An antibody against this acetyltransferase faced a chemically mixed surface, on which aromatic side chains lay near acidic and basic ones across helices, strands and loops. Covering nonpolar groups is generally favorable, whereas taking water away from a charge carries a cost that a well-placed partner must repay. The problem was to reconcile the two with a single Fv, the paired heavy and light variable domains. All structures and effects described here were computed, and none rested on a measurement.

The target had the sequence: MTEGTLSRLPRENIELPDGCVLRRRSLVSDDAFIDAVAADVEHLGEWLRWAQHPPTREETEGFRAEQDADWDAGRSFVYVLTPPGRRDRVIGGGAMFPNGEEGVLEIGYWVCSPATGRGLATRAAAALTEEGLGLPGVTAMEIHCDRANVRSAGIPPRIGYRLLRVEPDEPQTAAEAGQSMVWRRDGAGPRPLVQAP

The starting Fv was: VH: QVQLVQSGAEVKKPGASVKVSCKASGYDKDDYITHWVRQAPGQGLEWMGRIALSDGHTKYAPRLQDRVTMTRDTSTSTVYMELSSLRSEDTAVYYCASNIQTDQYWGQGTTVTVSS VL: DVVMTQSPLSLPVTLGQPASISCKSSQSYFLFSGYKYRNWFQQRPGQSPRRLIYQITKRSPGVPDRFSGSGSGTDFTLKISRVEAEDVGVYYCLQRAYHQSLFGQGTRLEIK

Predicted complex (target, then binder):
Amino acid sequence: MTEGTLSRLPRENIELPDGCVLRRRSLVSDDAFIDAVAADVEHLGEWLRWAQHPPTREETEGFRAEQDADWDAGRSFVYVLTPPGRRDRVIGGGAMFPNGEEGVLEIGYWVCSPATGRGLATRAAAALTEEGLGLPGVTAMEIHCDRANVRSAGIPPRIGYRLLRVEPDEPQTAAEAGQSMVWRRDGAGPRPLVQAP
Amino acid sequence: QVQLVQSGAEVKKPGASVKVSCKASGYDKDDYITHWVRQAPGQGLEWMGRIALSDGHTKYAPRLQDRVTMTRDTSTSTVYMELSSLRSEDTAVYYCASNIQTDQYWGQGTTVTVSS
Amino acid sequence: DVVMTQSPLSLPVTLGQPASISCKSSQSYFLFSGYKYRNWFQQRPGQSPRRLIYQITKRSPGVPDRFSGSGSGTDFTLKISRVEAEDVGVYYCLQRAYHQSLFGQGTRLEIK
């Protein structure tokens, strides 16, 4: 694998079991993205530094243009999550991106506060995991989250990741403990899902 | 009071190995990562790799990974960087650096000279 | 390959005037972890490097507030609002990915 460039691109739309859709970020309007983040800054900003203020239009347009170019080049893939039958409302997001280890993609995910508690983050993470493992040259997926983020930390074991290590990392938000969990799932056959307590 | 103190200067011949130490004084926990960065004369900084004190997990710069080994001794709060098969272009000042609590600390640097 | 391009490489500045150094990465920093991996370092003549800015905009302890960082996408910038004599030295940007870190080439700041 060259510096995180993939030879085949992932699907631009990934339908989840409940009819929600992970859509390539550029297929959804900037207004829908801005509205979702701006309405939910307190909730999203607890763990996502980029979401601690309402994004400006200029920031959003610039990031989308770069993400679009990165997608086409096979370098990284940013999605937003939309409800069944709607493209004009954002209720969460996700991404797949290289972390520098050959054959490994890392994923991230987030869900807006009105959509929490419904298993959406788990389903989005599972869908991104299967999509990533299906790409040529990808042999493993990773999820990194701060140990204090117990909601996010509960997801990887439910979808077949094993905990490799916990290592120090500088906190990005006041809620983070500065202890990053590294979760990994290899592409060697299916792994049983384990319901976390 | 936290300091990173490195071992003294080394002069080596091509083909030899060098092992540089970096001791964290004034801090006795193992909850940090130590990075190694080198700087050839008149040149910029080059990241070589890093080691986590808690479990010894390492990551190395790809172009050095065949020649660099990092180890640690948690009982003395010391990390070691060993570079093998030395060449003249390995002549540099070698630094360790760690983020401990809220601050970043750098060692004083260790000059390694590789000459025939 | 991730490439870090720093500009300018040489920066003569009059005392008291602003200075700006930019760094461009071939990989966007908007990824979920990108913010924590964009740093600026200063190396004064004869000294070890020190970190000035981390996570794009945060000043390290003891760094004067005339230093500021900003950035979006692949570009990030160090600004010095009023250059002082003690600011002479070489400035490096860094992009730190999970498995490796890459410094920019360095910018030598000098007083005219």

Antibody residues carry the prefix H: or L: for the heavy or light chain, and target residues carry none. Numbering runs sequentially along each chain and follows no antibody convention. Each candidate made one swap in the working design, the best obtained up to that point, and was compared with it.

The first candidate, H:R50Y in CDR-H2, was predicted to impair binding severely. In the starting design, H:R50 formed a salt bridge with E167. Tyrosine is neutral and could not have reproduced that charge pairing, which may account for the loss. The altered complex could not be modelled with confidence, however, so the placement of the ring remained unknown, and the swap was dropped.

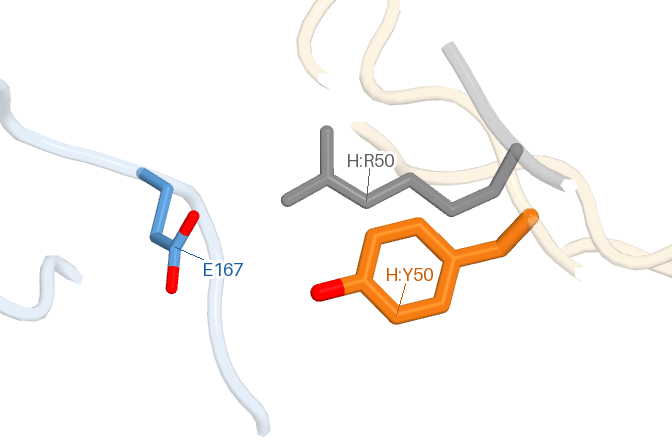
The H:R50Y swap and E167, with the old side chain in gray, the new one in orange and the target in blue. Here and below, any dashes link polar atoms that lie close in one sampled model; the text follows the consensus of the predictions, so the two can differ.

With H:R50H at the same position, predicted affinity fell sharply. Histidine made no lasting contact with the target, and the bridge to E167 disappeared, as did the packing of L:Y54 against E170 and of L:H99 against E101. Being shorter than arginine and mostly uncharged at neutral pH, histidine probably lacked both the reach and the charge to engage the carboxylate.

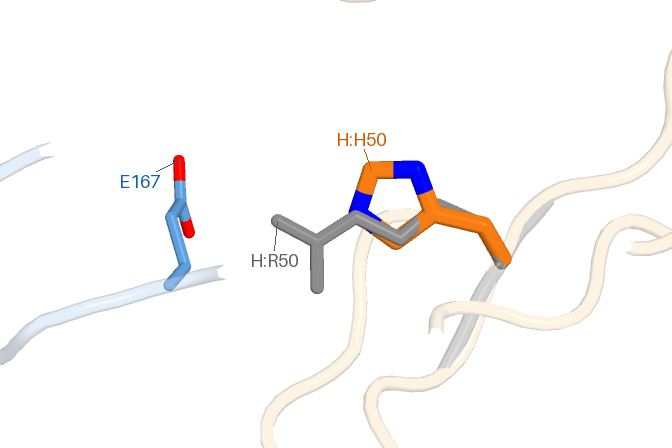
The H:R50H swap, shown with E167.

The swap L:L31M, in CDR-L1, left predicted binding essentially unchanged. Leucine had no consistent partner on the target, whereas methionine lay against V78 and formed a hydrogen bond to W50 through its backbone. These additions brought no evident benefit, perhaps because ordering a flexible side chain has its own cost, and leucine was retained.

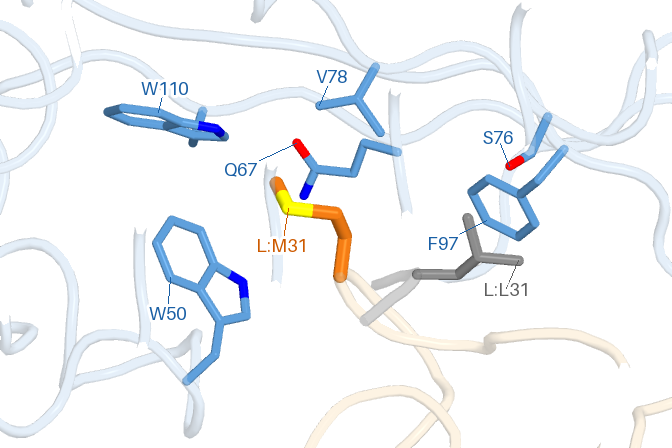
The L:L31M swap among target residues including W50, V78 and F97.

At the neighboring position, L:F32L underperformed in silico. The phenylalanine ring had rested on G94, A95, F97, G108 and W110, of which leucine reached only A95. The contacts of L:Y54 with E170 and L:H99 with E101 also lapsed. Leucine seemed to be a poor fit for this patch despite its nonpolar character, and it was not adopted.

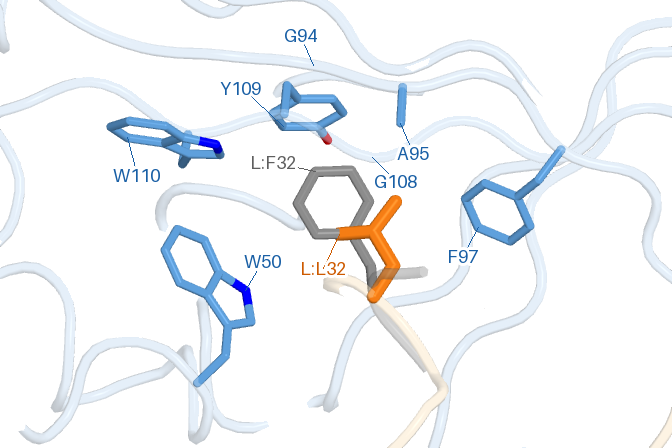
The L:F32L swap, with surroundings that include G94, A95, F97, G108 and W110.

The candidate bearing L:F32Q was about level with the working design by the score. Glutamine left the patch occupied by phenylalanine and only grazed W47, L48, W50 and Q172. In addition, L:Q55 lost a hydrogen bond to R49, and L:H99 drew away from G100 and E101. The contacts did not explain why these losses were tolerated when those of leucine were not. Phenylalanine stayed, although an aromatic ring was apparently not essential here.

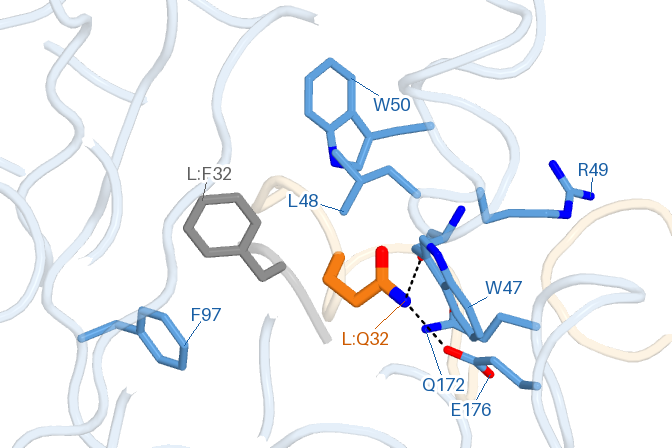
The L:F32Q swap near target residues including W47, L48, W50 and Q172.

In CDR-H2, H:R50K was predicted to weaken binding greatly. Lysine kept the positive charge but held neither E167 nor any other target residue, and the antibody shifted on the site. H:A52 came to touch P168 and L:H99 bonded to E106, while L:Y54, L:Q55 and L:T57 lost contacts with E170, Q172 and R49, respectively. Taken with tyrosine and histidine, this suggested that the position needed more than charge, probably the length of arginine and its flat guanidinium group, which can offer paired hydrogen bonds to a carboxylate.

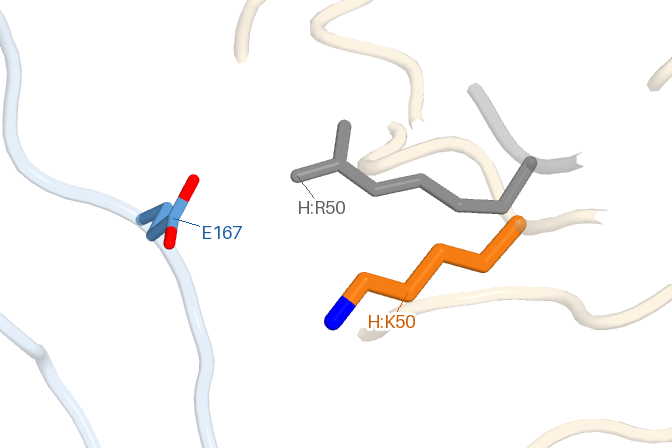
The H:R50K swap in relation to E167.

The CDR-H1 swap H:I33Y was inferior by the score. Isoleucine had packed against P168. Tyrosine preserved that contact and also lay against E167 and hydrogen-bonded to it, but the salt bridge from H:R50 to the same glutamate was lost. The larger side chain may have displaced a charged partner in favor of a less valuable neutral one. The starting sequence remained the working design.

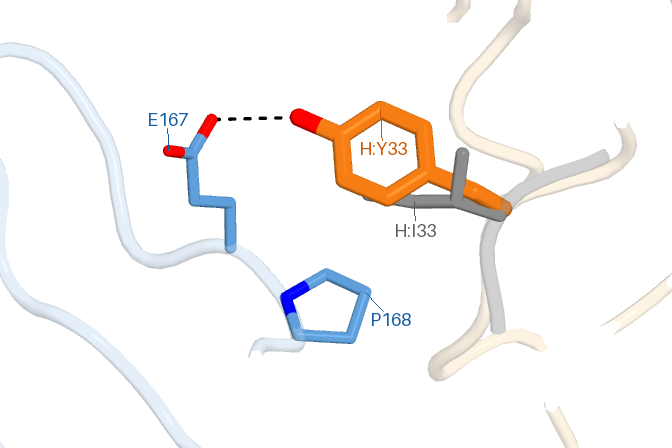
The H:I33Y swap beside E167 and P168.

Predicted affinity rose with L:K36G, in CDR-L1. Lysine had formed a salt bridge with D169 and packed against both it and Q172, whereas glycine merely brushed R49 and Q172. The antibody settled into a different pose, in which L:Y37 met Q172 and L:K58 no longer sat close to the similarly charged R49. The hydrogen bond from L:T57 to R49 and the contact of L:S72 with F63 were given up. Relief of the repulsion, together with the backbone freedom of glycine, plausibly outweighed the lost bridge. This candidate became the working design.

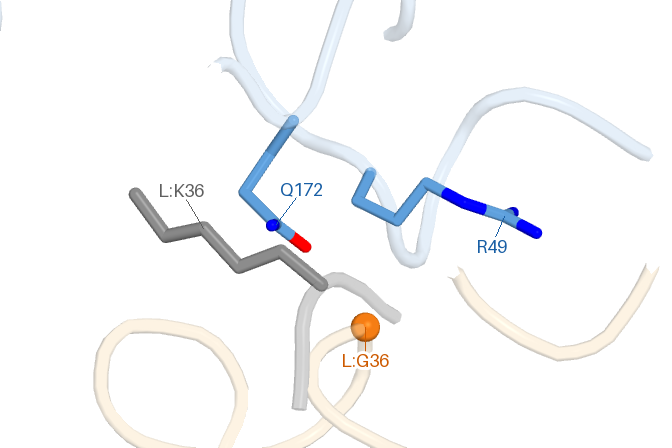
The L:K36G swap with R49 and Q172, the previous antibody being superimposed on the new pose.

On that background, L:L31P was predicted to improve binding. Leucine by then touched W50; proline kept this contact and added packing against V78 and a backbone hydrogen bond to W50. Elsewhere, L:H99 exchanged its contact with G100 for a hydrogen bond to E106. Methionine had made similar local contacts without benefit, albeit before the pose changed, so the gain may have owed something to the proline ring restraining the loop in a suitable shape. The swap was carried forward with L:K36G.

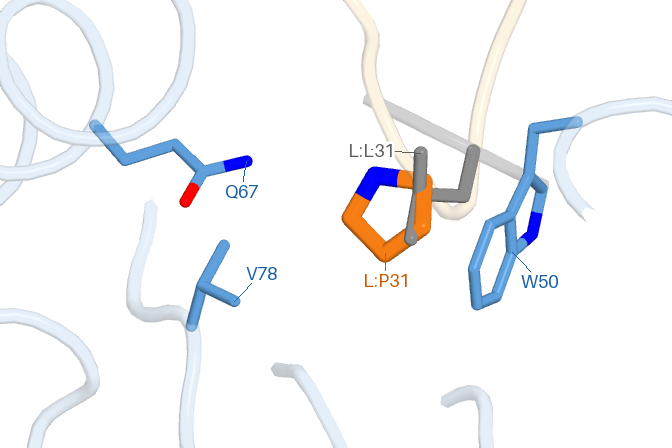
The L:L31P swap alongside W50, Q67 and V78.

The next candidate, L:P31A, underperformed in silico. Alanine touched F97 in place of W50 and V78, and the backbone hydrogen bond was lost, along with one from L:Q55 to R49. New packing of L:Q27 against R75 and L:F32 against W50 evidently did not compensate. A small nonpolar residue thus seemed insufficient without the shape and rigidity of proline, which was kept.

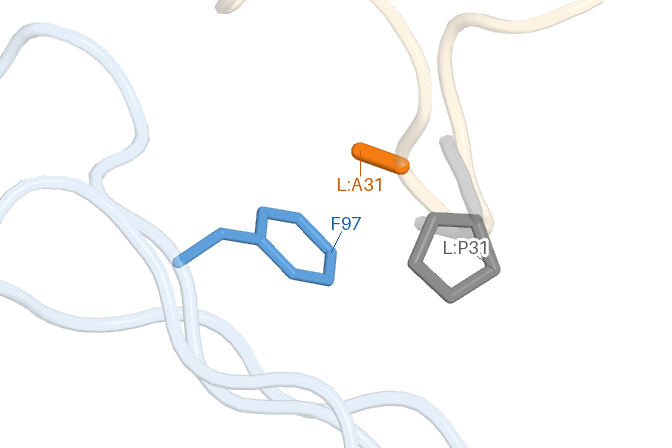
The L:P31A swap and F97, with the previous antibody overlaid on the new pose.

One residue earlier in the loop, L:F30P was predicted to impair binding. In the working design, L:F30 nestled against the aromatic residues F33, W50 and F63, and its backbone hydrogen-bonded to Q67. Proline sustained none of these interactions, and the only gain was a contact between L:Q27 and R75. It offers neither a broad ring face nor a backbone amide hydrogen, and either deficit could have contributed. The swap was discarded.

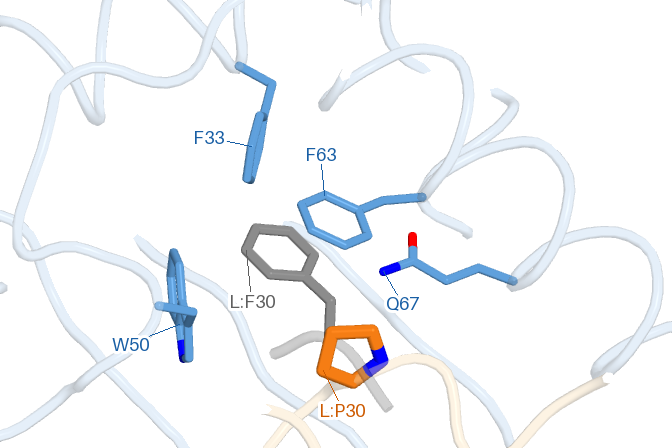
The L:F30P swap amid F33, W50, F63 and Q67.

The swap L:Y37R, also in CDR-L1, was superior by the score. Tyrosine had hydrogen-bonded to D169 and packed against it and Q172. Arginine maintained the contact with Q172 and engaged D169 in a salt bridge, a likely advantage beside the acidic stretch from E167 to E170. The rest of the loop adjusted too: L:S28 went from touching E66 to hydrogen-bonding with it, and L:F32 moved from G94 and G108 toward S76 and V78. These rearrangements may have contributed, and L:R37 joined L:G36 and L:P31 in the working design.

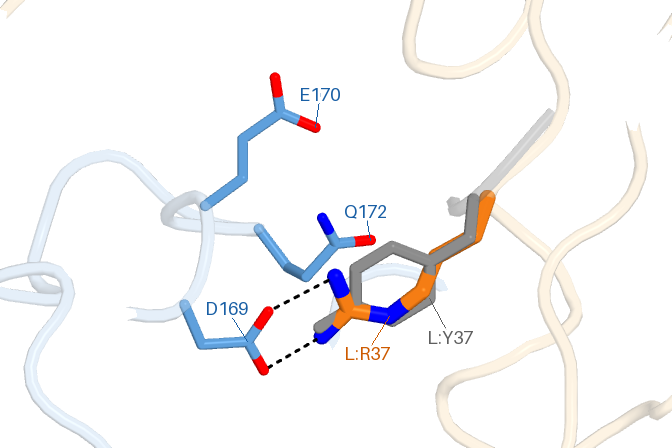
The L:Y37R swap next to D169, E170 and Q172.

Predicted affinity fell when L:Y35I was introduced in the same loop. Tyrosine had lain against W50 and F63, which isoleucine scarcely reached. L:Q55 gained a hydrogen bond to R49, while L:S72 lost one to E59. The shorter, branched side chain presumably could not cover these rings as tyrosine did, and the working design stood.

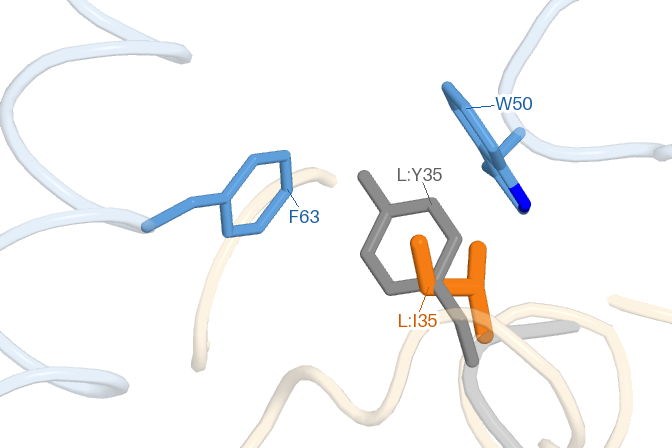
The L:Y35I swap, shown with W50 and F63.

The candidate carrying L:P31F was inferior by the score. Phenylalanine packed against F63 and Q67, abandoning the interactions of proline with W50 and V78. Its neighbors were disturbed as well: L:F30 lost F33 and its backbone bond to Q67, and L:F32 lost S76. Farther away, H:K59 approached the like charge of R165. The bulky ring appeared to compete for surface already used by L:F30 while removing the restraint of proline, so the swap was not retained.

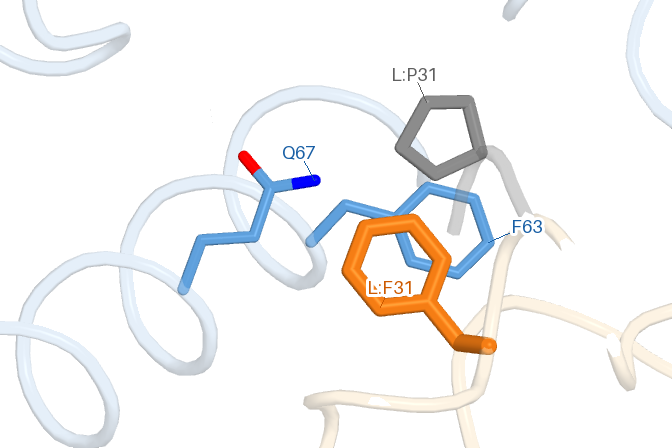
The L:P31F swap with F63 and Q67, the previous antibody being aligned to the new pose.

The swap L:F30V was predicted to weaken binding and was set aside. Valine touched F97 instead of F33, W50 and F63, and made no backbone bond to Q67. L:S28 lost F63, L:F32 slid from S76 and V78 to G108 and W110, and L:Y35 picked up R49. Since valine, unlike proline, retains its amide hydrogen, the two results together pointed to the large aromatic side chain as an anchor for the loop.

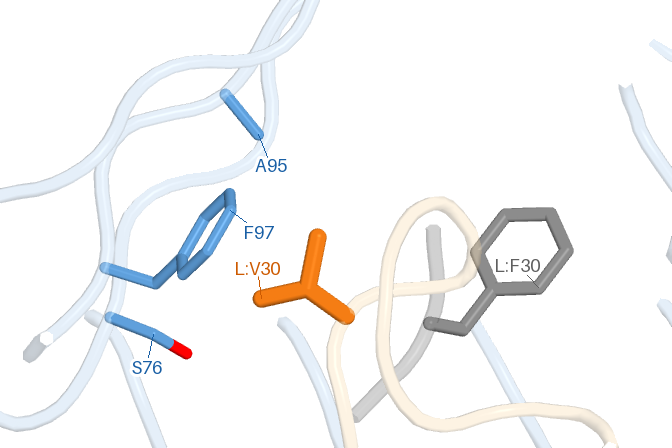
The L:F30V swap with S76, A95 and F97, showing the previous antibody laid over the new pose.

The best design overall combined L:L31P, L:K36G and L:Y37R, all in CDR-L1. It outperformed the starting antibody in silico by a wide margin, and its interface was modelled with confidence.

Its sequence was: VH: QVQLVQSGAEVKKPGASVKVSCKASGYDKDDYITHWVRQAPGQGLEWMGRIALSDGHTKYAPRLQDRVTMTRDTSTSTVYMELSSLRSEDTAVYYCASNIQTDQYWGQGTTVTVSS VL: DVVMTQSPLSLPVTLGQPASISCKSSQSYFPFSGYGRRNWFQQRPGQSPRRLIYQITKRSPGVPDRFSGSGSGTDFTLKISRVEAEDVGVYYCLQRAYHQSLFGQGTRLEIK

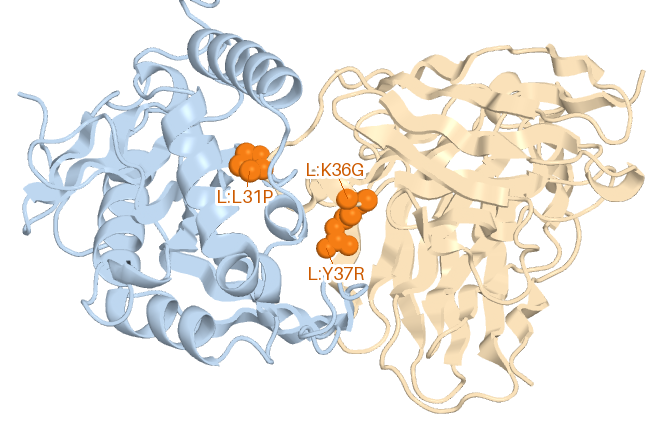
The whole final complex, with the target in pale blue, the antibody in pale orange and the side chains that differ from the start as orange spheres.

Taken together, the predictions favored a binder that met the acidic stretch with arginine and the aromatic surface with rings. The clearest requirement was H:R50 opposite E167, where even lysine was a poor substitute, supported by a compact H:I33 against P168. Arginine was also preferred to tyrosine at L:37, facing D169. L:R96 and L:R51 bridged to D169 and E170, respectively, although neither was varied.

Around W50 and F63, the predictions favored aromatic side chains at L:30 and L:35 and proline at L:31, in a loop with glycine at L:36. The preference at L:32 was less clear, since glutamine was tolerated and leucine was not. They argued against trading the rings at L:30 and L:35 for smaller aliphatic groups, against bulk at H:33 or L:31 that intruded on a neighbor's partner, and, more tentatively, against holding a positive charge close to R49.